Engineer: The target is the antigenic cell wall galactomannoprotein from Trichoderma: MNFQLLSLLLLPSALAQTAPNPILTALGTITSDTTSLNTTVATFNGDPLALIKITVQSAQLLSDINKGTDTANKAANLTLDQTLAIATATLALATDVNQTITTIINTKPKFDKLLVVDPVILLNLKLEQDATRKFSAAVVAKVPEALQSVAQGLTQGIDDSFSEGIAVYEQFL

The starting minibinder is: SRKERIRQIIEPVKGLKEDQEAYLEREKEEAEEEGDEEEAEELEKMQEAVKQQKKLQLKILREELAQ

Predicted structure:
């Protein structure tokens, strides 16, 4: 019986089952919140309950971004493997944020028909952009130094999406 | 001016949030009357989220006026 061969097969599997990085978990939560908000805005039909859901989902998203920043500030410096996983998740989030901001922009004609909704959407976007900048900075600070410039570039796409939405909704100012 | 436009939206923003809070309170009271404790608890969490968002939104508006 070849016991040594079985040990070699099990060692790689045990290492692959390590707990997820907390920053990666935070990104997953933020992505889920972003997708939920996208769905609620995309299906908006003027219903007052849907406006309340948008408010609640925006508040949840903001809270989870801020919790993510606290998580990132407390986290250990990232290994290369952790950095690559986080970069992949960040690119996916950037796509989801862009899609959600586009949905919010495309839904503006429906919000324009309602009192005071556009200023509220603008304020939500400004709060979320500010929180996301802090989260991005906290994560980048944990990336290996040689990769920090690349990491900052990946987060710029998210900030640009928020800026686009803010510019559209800021027209009343 | 920008400050005048911000001043004009503060009271309507407060009003919208007060209306949302009143709606959620009424829905919570109805859930409590029906004995739906799970729905009542969920509505209470929504009320807290709306209250917190209102505070942050009004803080932004007041800070914009102070500049």
């Amino acid at each position: 019986m070849n016991f040594q061969l079985l040990s070699l097969l099990l060692l790689p599997s045990a290492l692959a089952q390590t707990a997820p990085n907390p920053i990666l978990t935070a990104l997953g939560t933020i992505t889920s919140d972003t997708t939920s908000l996208n769905t609620t805005v995309a299906t908006f039909n003027g219903d007052p309950l849907a406006l309340i859901k948008i408010t609640v989902q925006s508040a949840q998203l903001l809270s989870d971004i801020n919790k993510g920043t606290d998580t990132a500030n407390k986290a250990a410096n990232l290994t290369l493997d952790q950095t690559l996983a986080i970069a992949t998740a960040t690119l996916a989030l950037a796509t989801d944020v862009n899609q959600t901001i586009t949905t919010i922009i495309n839904t503006k004609p429906k919000f324009d028909k309602l009192l005071v909704v556009d200023p509220v959407i603008l304020l939500n976007l400004k709060l979320e952009q500010d929180a996301t900048r802090k989260f991005s900075a906290a994560v980048v600070a944990k990336v290996p130094e040689a990769l920090q410039s690349v990491a900052q570039g990946l987060t710029q796409g998210i900030d640009d999406s928020f800026s686009e939405g803010i510019a559209v909704y800021e027209q009343f100012l | 001016s920008r400050k005048e436009r911000i001043r004009q939206i503060i009271e309507p923003v407060k009003g919208l949030k007060e209306d949302q809070e009143a709606y959620l309170e009424r829905e919570k009271e109805e859930a409590e009357e029906e004995g739906d404790e799970e729905e009542a608890e969920e509505l209470e969490k929504m009320q807290e989220a709306v209250k917190q968002q209102k505070k942050l939104q009004l803080k932004i508006l007041r800070e914009e006026l102070a500049q």

Analyst: Every structure and binding outcome here is a computed prediction, not a measurement.

Engineer: Binder Gln20, in helix 1, rests against target Ile52. True or false: Q20Y would favor binding.

Analyst: False; predicted binding is far weaker, with no reliable placement on the target. The ring may be too bulky here. The starting design remains the reference, our best so far.

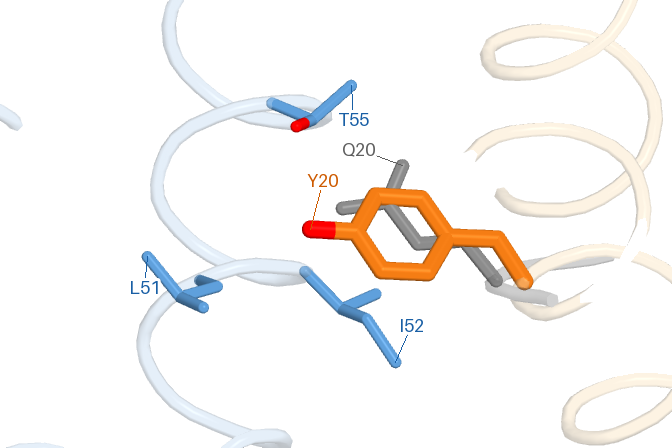
Q20Y overlaid on the earlier pose near target Leu51, Ile52 and Thr55, with the old side chain gray, the new orange and target residues blue. Dashes in these pictures mark polar contacts in a single prediction; some don't hold up in repeat predictions, and the text doesn't count them.

Engineer: Binder Val13, also in helix 1, touches target Val116. Would V13T lose grip?

Analyst: Yes, its predicted grip loosens sharply, and the binding mode becomes uncertain. Threonine is about valine's size, so the likely cost is a hydroxyl against a nonpolar surface.

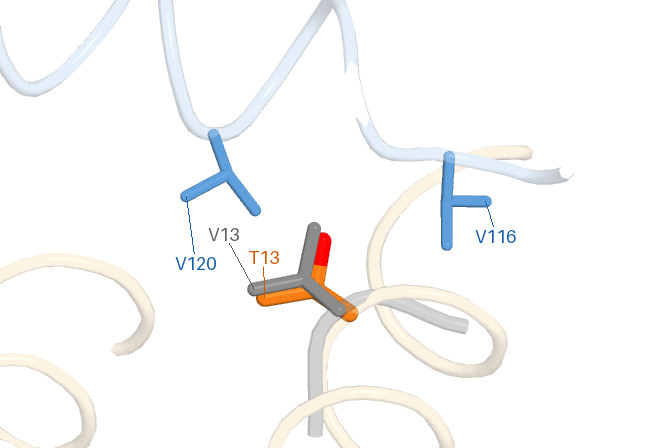
V13T beside target Val116 and Val120.

Engineer: In helix 2, binder Gln53 contacts target Thr55 and Ala59 and hydrogen-bonds to Ser58 and Asn124. Which way does binding move with Q53M?

Analyst: Steeply downward in the prediction, with no convincing complex. Methionine cannot replace the amide's hydrogen bonds, which this design may depend on.

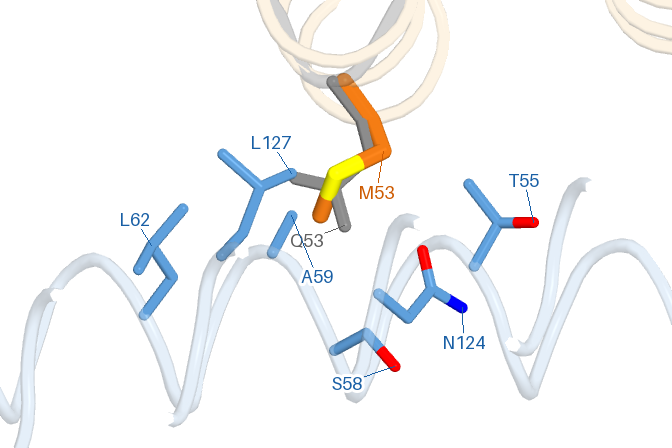
Q53M among target Thr55, Ser58, Ala59 and Asn124.

Engineer: Binder Leu24, in helix 1, leans on target Ile52. Is binding with L24Q stronger or weaker?

Analyst: Much weaker, as modelled, and the binder's position is unresolved. A polar amide is probably a poor partner for isoleucine.

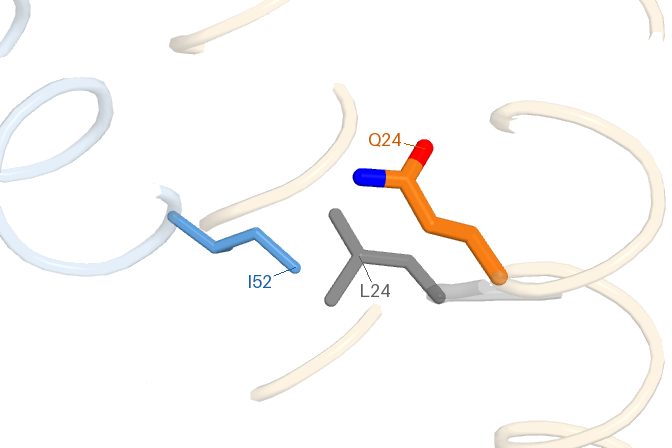
L24Q overlaid on the earlier pose beside target Ile52.

Engineer: Return to binder Gln53, bonded to target Ser58 and Asn124. Tell me what Q53L does to affinity.

Analyst: It lowers predicted affinity greatly, leaving no trustworthy arrangement. Leucine cannot make those bonds, and its branched shape may fit poorly.

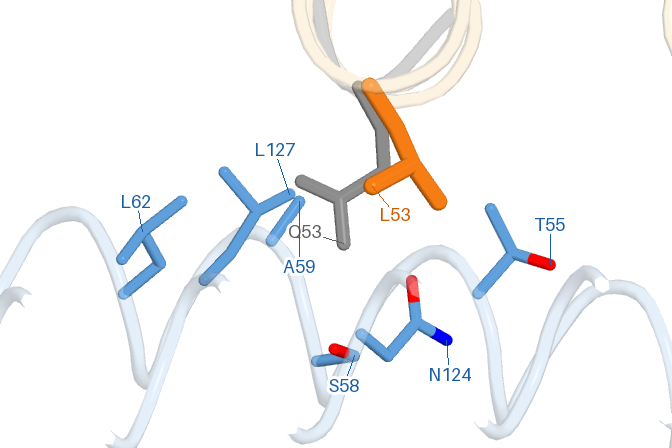
Q53L overlaid on the earlier pose near target Ser58, Ala59 and Asn124.

Engineer: Binder Leu61, in helix 2, meets target Leu123. True or false: L61A would favor binding.

Analyst: False; it is predicted to disfavor binding heavily, and no dependable complex emerges. Alanine is probably too short to reach that leucine.

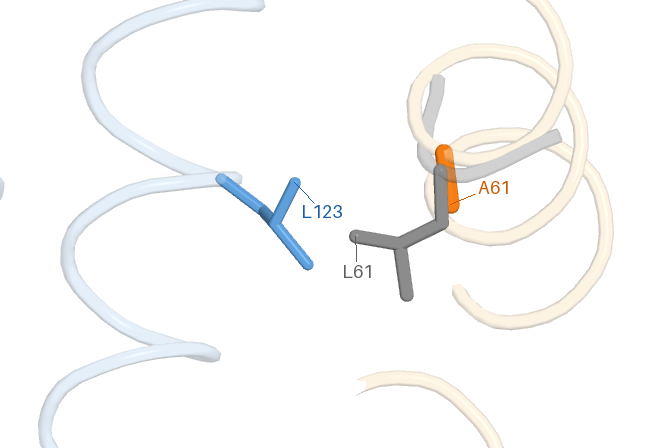
L61A overlaid on the earlier pose beside target Leu123.

Engineer: Binder Leu16, in helix 1, grazes target Val116 and Val120. Would L16F lose grip?

Analyst: No, its predicted grip tightens greatly. Phe16 sits against target Leu51, Thr55, Val116 and Val120, apparently filling a mostly hydrophobic space that leucine leaves open. Binder Tyr23 also gains target Leu49, binder Ala49 gains target Ala59, and binder Leu24 shifts from target Ile52 to Val56. This variant becomes the reference.

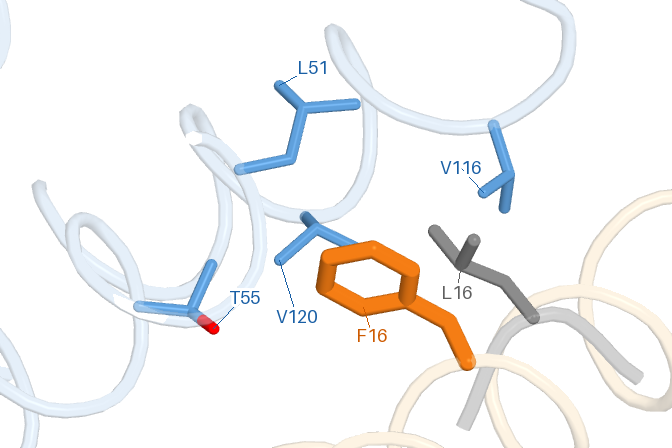
L16F among target Leu51, Thr55, Val116 and Val120.

Engineer: Binder Gln57, in helix 2, touches target Leu123 and hydrogen-bonds to Asn124. Which direction does Q57N take binding?

Analyst: Downward: modelled binding deteriorates. Asparagine keeps both interactions, so the contacts don't explain the drop. Perhaps the shorter chain makes them with poorer geometry.

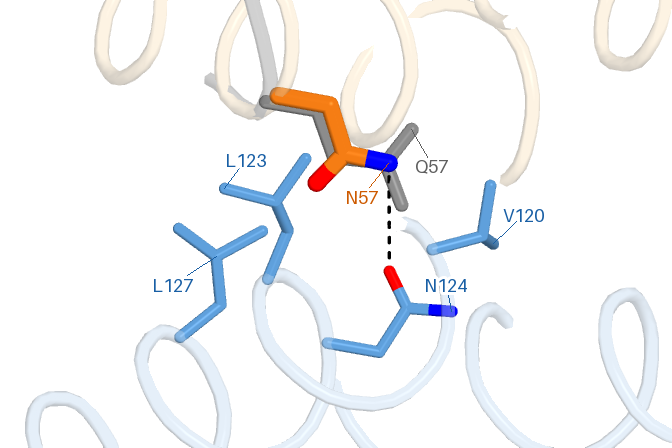
Q57N near target Leu123 and Asn124.

Engineer: Q57F puts a ring at that same contact with target Leu123 and Asn124. Stronger or weaker?

Analyst: Far weaker in the prediction, with no credible docking. Phenylalanine gives up the hydrogen bond and may crowd the site.

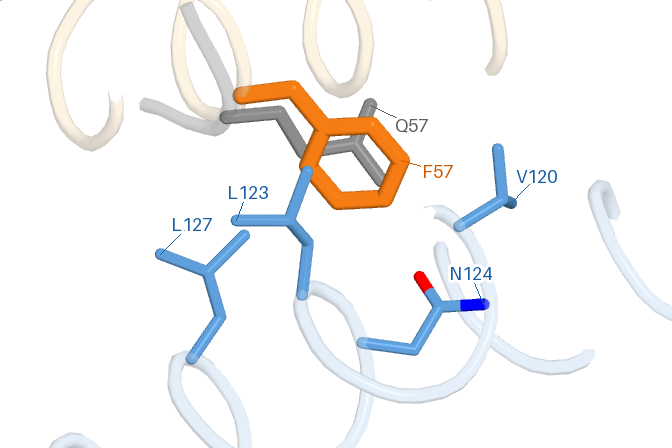
Q57F near target Val120, Leu123, Asn124 and Leu127.

Engineer: Binder Ala49, in helix 2, lies against target Ala59. What does A49G do to affinity?

Analyst: It lowers expected affinity. Glycine hardly reaches that alanine; the missing methyl and glycine's tendency to destabilize helices could both contribute.

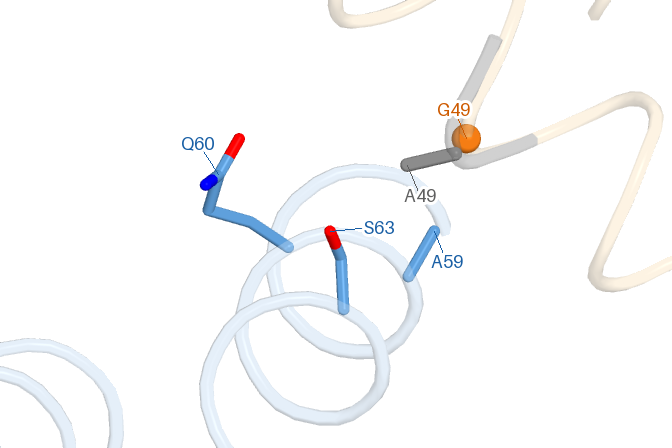
A49G near target Ala59, Gln60 and Ser63.

Engineer: Binder Gln53 now touches target Ala59 and Leu62, still bonding to Ser58 and Asn124. True or false: Q53K would favor binding.

Analyst: False; computed binding falls a long way, and the placement is unreliable. Burying a charge beside these uncharged residues is probably costly.

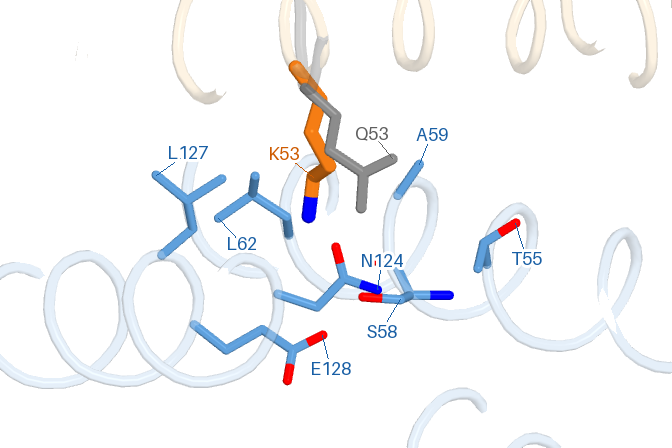
Q53K overlaid on the earlier pose near target Ser58, Ala59, Leu62 and Asn124.

Engineer: Binder Phe16 contacts target Leu51, Thr55, Val116 and Val120. Would F16K lose grip?

Analyst: Yes, its modelled grip loosens drastically, without a clear bound arrangement. A flexible, charged lysine presumably cannot stand in for the ring on this greasy patch.

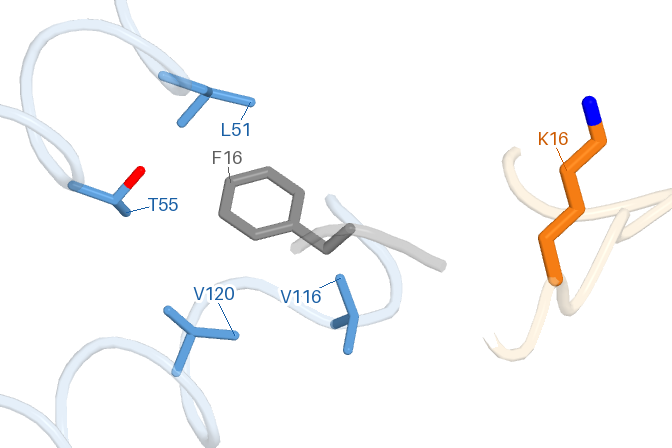
F16K overlaid on the earlier pose among target Leu51, Thr55, Val116 and Val120.

Engineer: Binder Gln20 now touches target Ile52, Thr55 and Val56, hydrogen-bonding to that threonine's backbone and side chain. Which way does Q20F move binding?

Analyst: Sharply downward, as predicted, with no well-defined complex. As with tyrosine, a rigid ring seems ill suited to a site occupied by a slender amide.

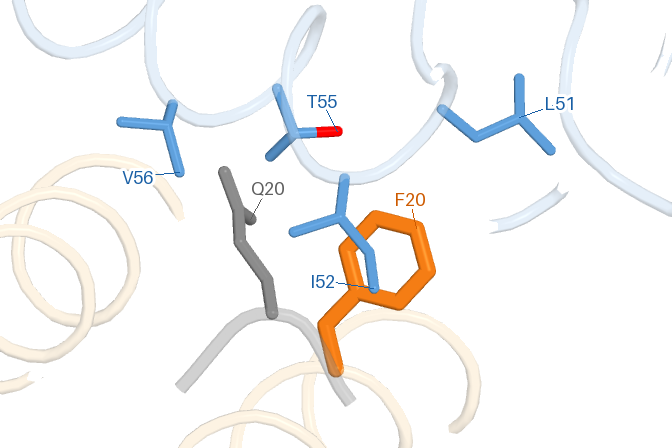
Q20F near target Leu51, Ile52, Thr55 and Val56.

Engineer: On the current reference, Q53M replaces the glutamine that meets target Ser58, Ala59, Leu62 and Asn124. Stronger or weaker?

Analyst: Stronger in the prediction, so it joins L16F in the reference. Met53 lies against target Thr55 and Ala59 without the old hydrogen bonds. Binder Val13 gains target Val116, binder Lys17 bonds to target Thr55, and binder Phe16 trades target Thr55 for Val117. Binder Leu24 and Ala49 lose target Val56 and Ala59, respectively.

The same substitution is very harmful in the starting design, and only L16F separates the two backgrounds. Perhaps the ring anchors the binder well enough for flexible nonpolar packing to replace those bonds.

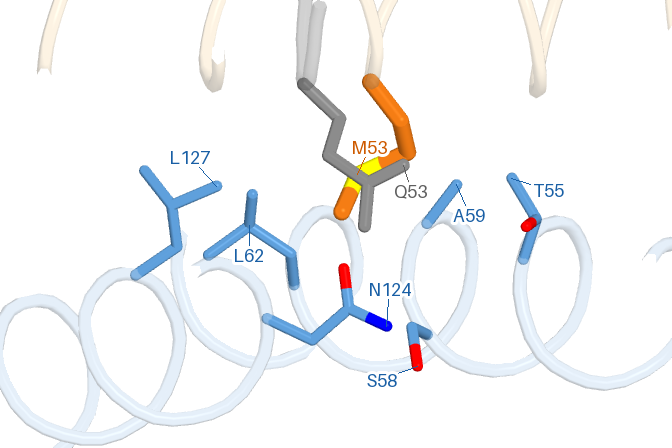
Q53M among target Thr55, Ser58, Ala59 and Asn124.

Engineer: Here binder Gln20 touches target Ile52 and hydrogen-bonds to Thr55. Tell me what Q20M does to affinity.

Analyst: It lowers computed affinity. Methionine contacts target Leu51, Ile52 and Thr55, but the hydrogen bond is gone, and binder Phe16 and Val50 lose target Val117 and Thr55, respectively. The amide seems worth more than the added packing.

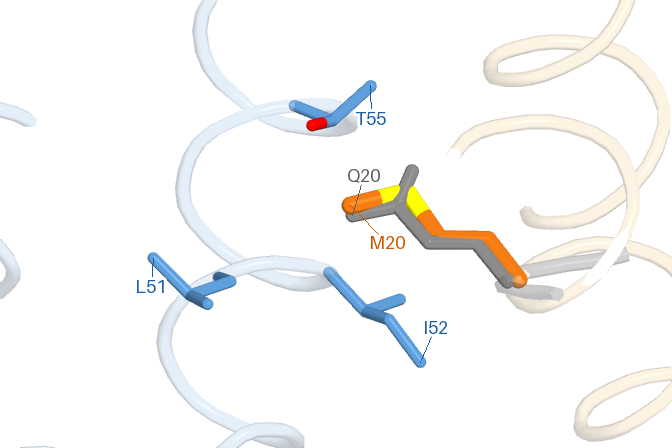
Q20M near target Leu51, Ile52 and Thr55.

Engineer: Binder Lys17, in helix 1, hydrogen-bonds to target Thr55. True or false: K17R would favor binding.

Analyst: False; predicted binding is about the same, so the reference stands. Arginine keeps the bond and also rests on that threonine, while binder Gln57 gains a bond to the backbone of target Val120. These additions bring no clear benefit, perhaps because one long cation serves much like another.

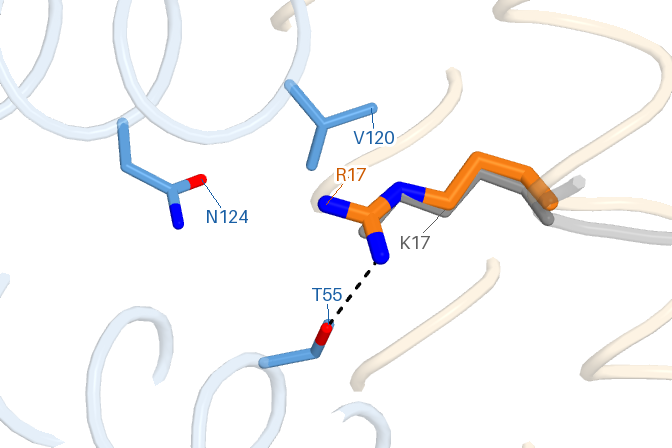
K17R near target Thr55, Val120 and Asn124.

Engineer: K17Y replaces the same lysine, bonded to target Thr55. Would it lose grip?

Analyst: No, its predicted grip tightens, and it becomes the reference. Tyr17 exchanges the hydrogen bond for packing against target Thr55 and Val120. Binder Arg5, Gln20 and Gln57 gain bonds to the target backbone at Leu173, Leu51 and Val120, respectively, while binder Phe16 loses target Val117. The ring probably covers this surface better than a charged chain, though the new bonds may also help.

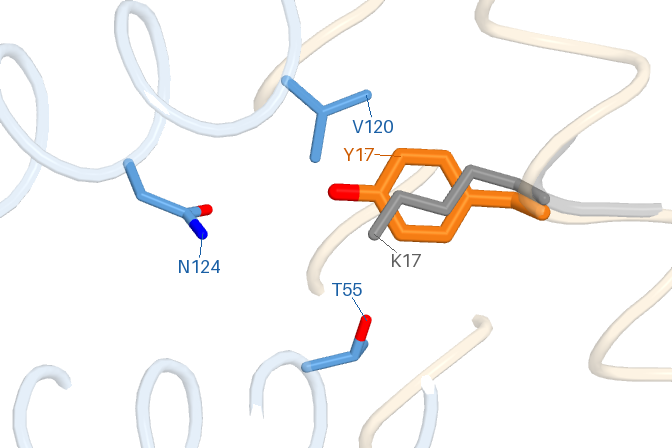
K17Y near target Thr55, Val120 and Asn124.

Engineer: Which design is best overall?

Analyst: L16F+K17Y+Q53M, with a confidently modelled interface and far better predicted binding than the start: SRKERIRQIIEPVKGFYEDQEAYLEREKEEAEEEGDEEEAEELEKMQEAVKQMKKLQLKILREELAQ

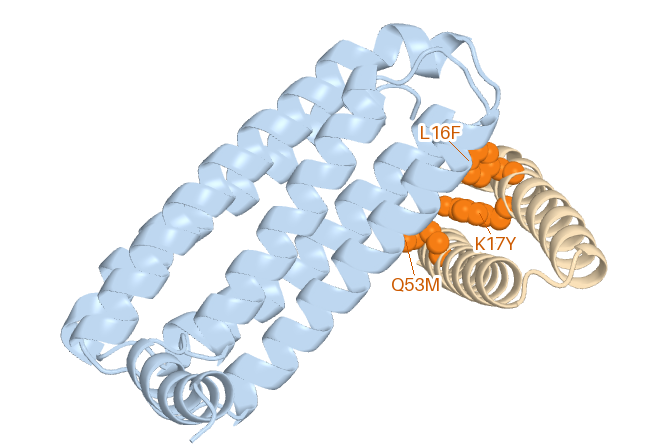
The final complex, with the target pale blue, the binder pale orange and side chains that differ from the start as orange spheres.

Engineer: What does this target want from a binder?

Analyst: The predictions favor aromatic rings on binder helix 1: Phe16 against target Leu51, Val116 and Val120, and Tyr17 over target Thr55 and Val120. Around them, they favor keeping the nonpolar binder residues Val13, Leu24, Ala49 and Leu61. At binder positions 20 and 57 they prefer glutamine, hydrogen-bonded to target Thr55 and Asn124, respectively, and to nearby backbone. Methionine is favored at binder position 53, but only with Phe16 present.

On the binder, they argue against rings at 20 or 57, methionine at 20, lysine at 16 or 53, polar replacements at 13 or 24, and shorter side chains at 49, 57 or 61. Leucine at 53 is also disfavored, though that result, like those at 13, 24 and 61, comes only from the starting background.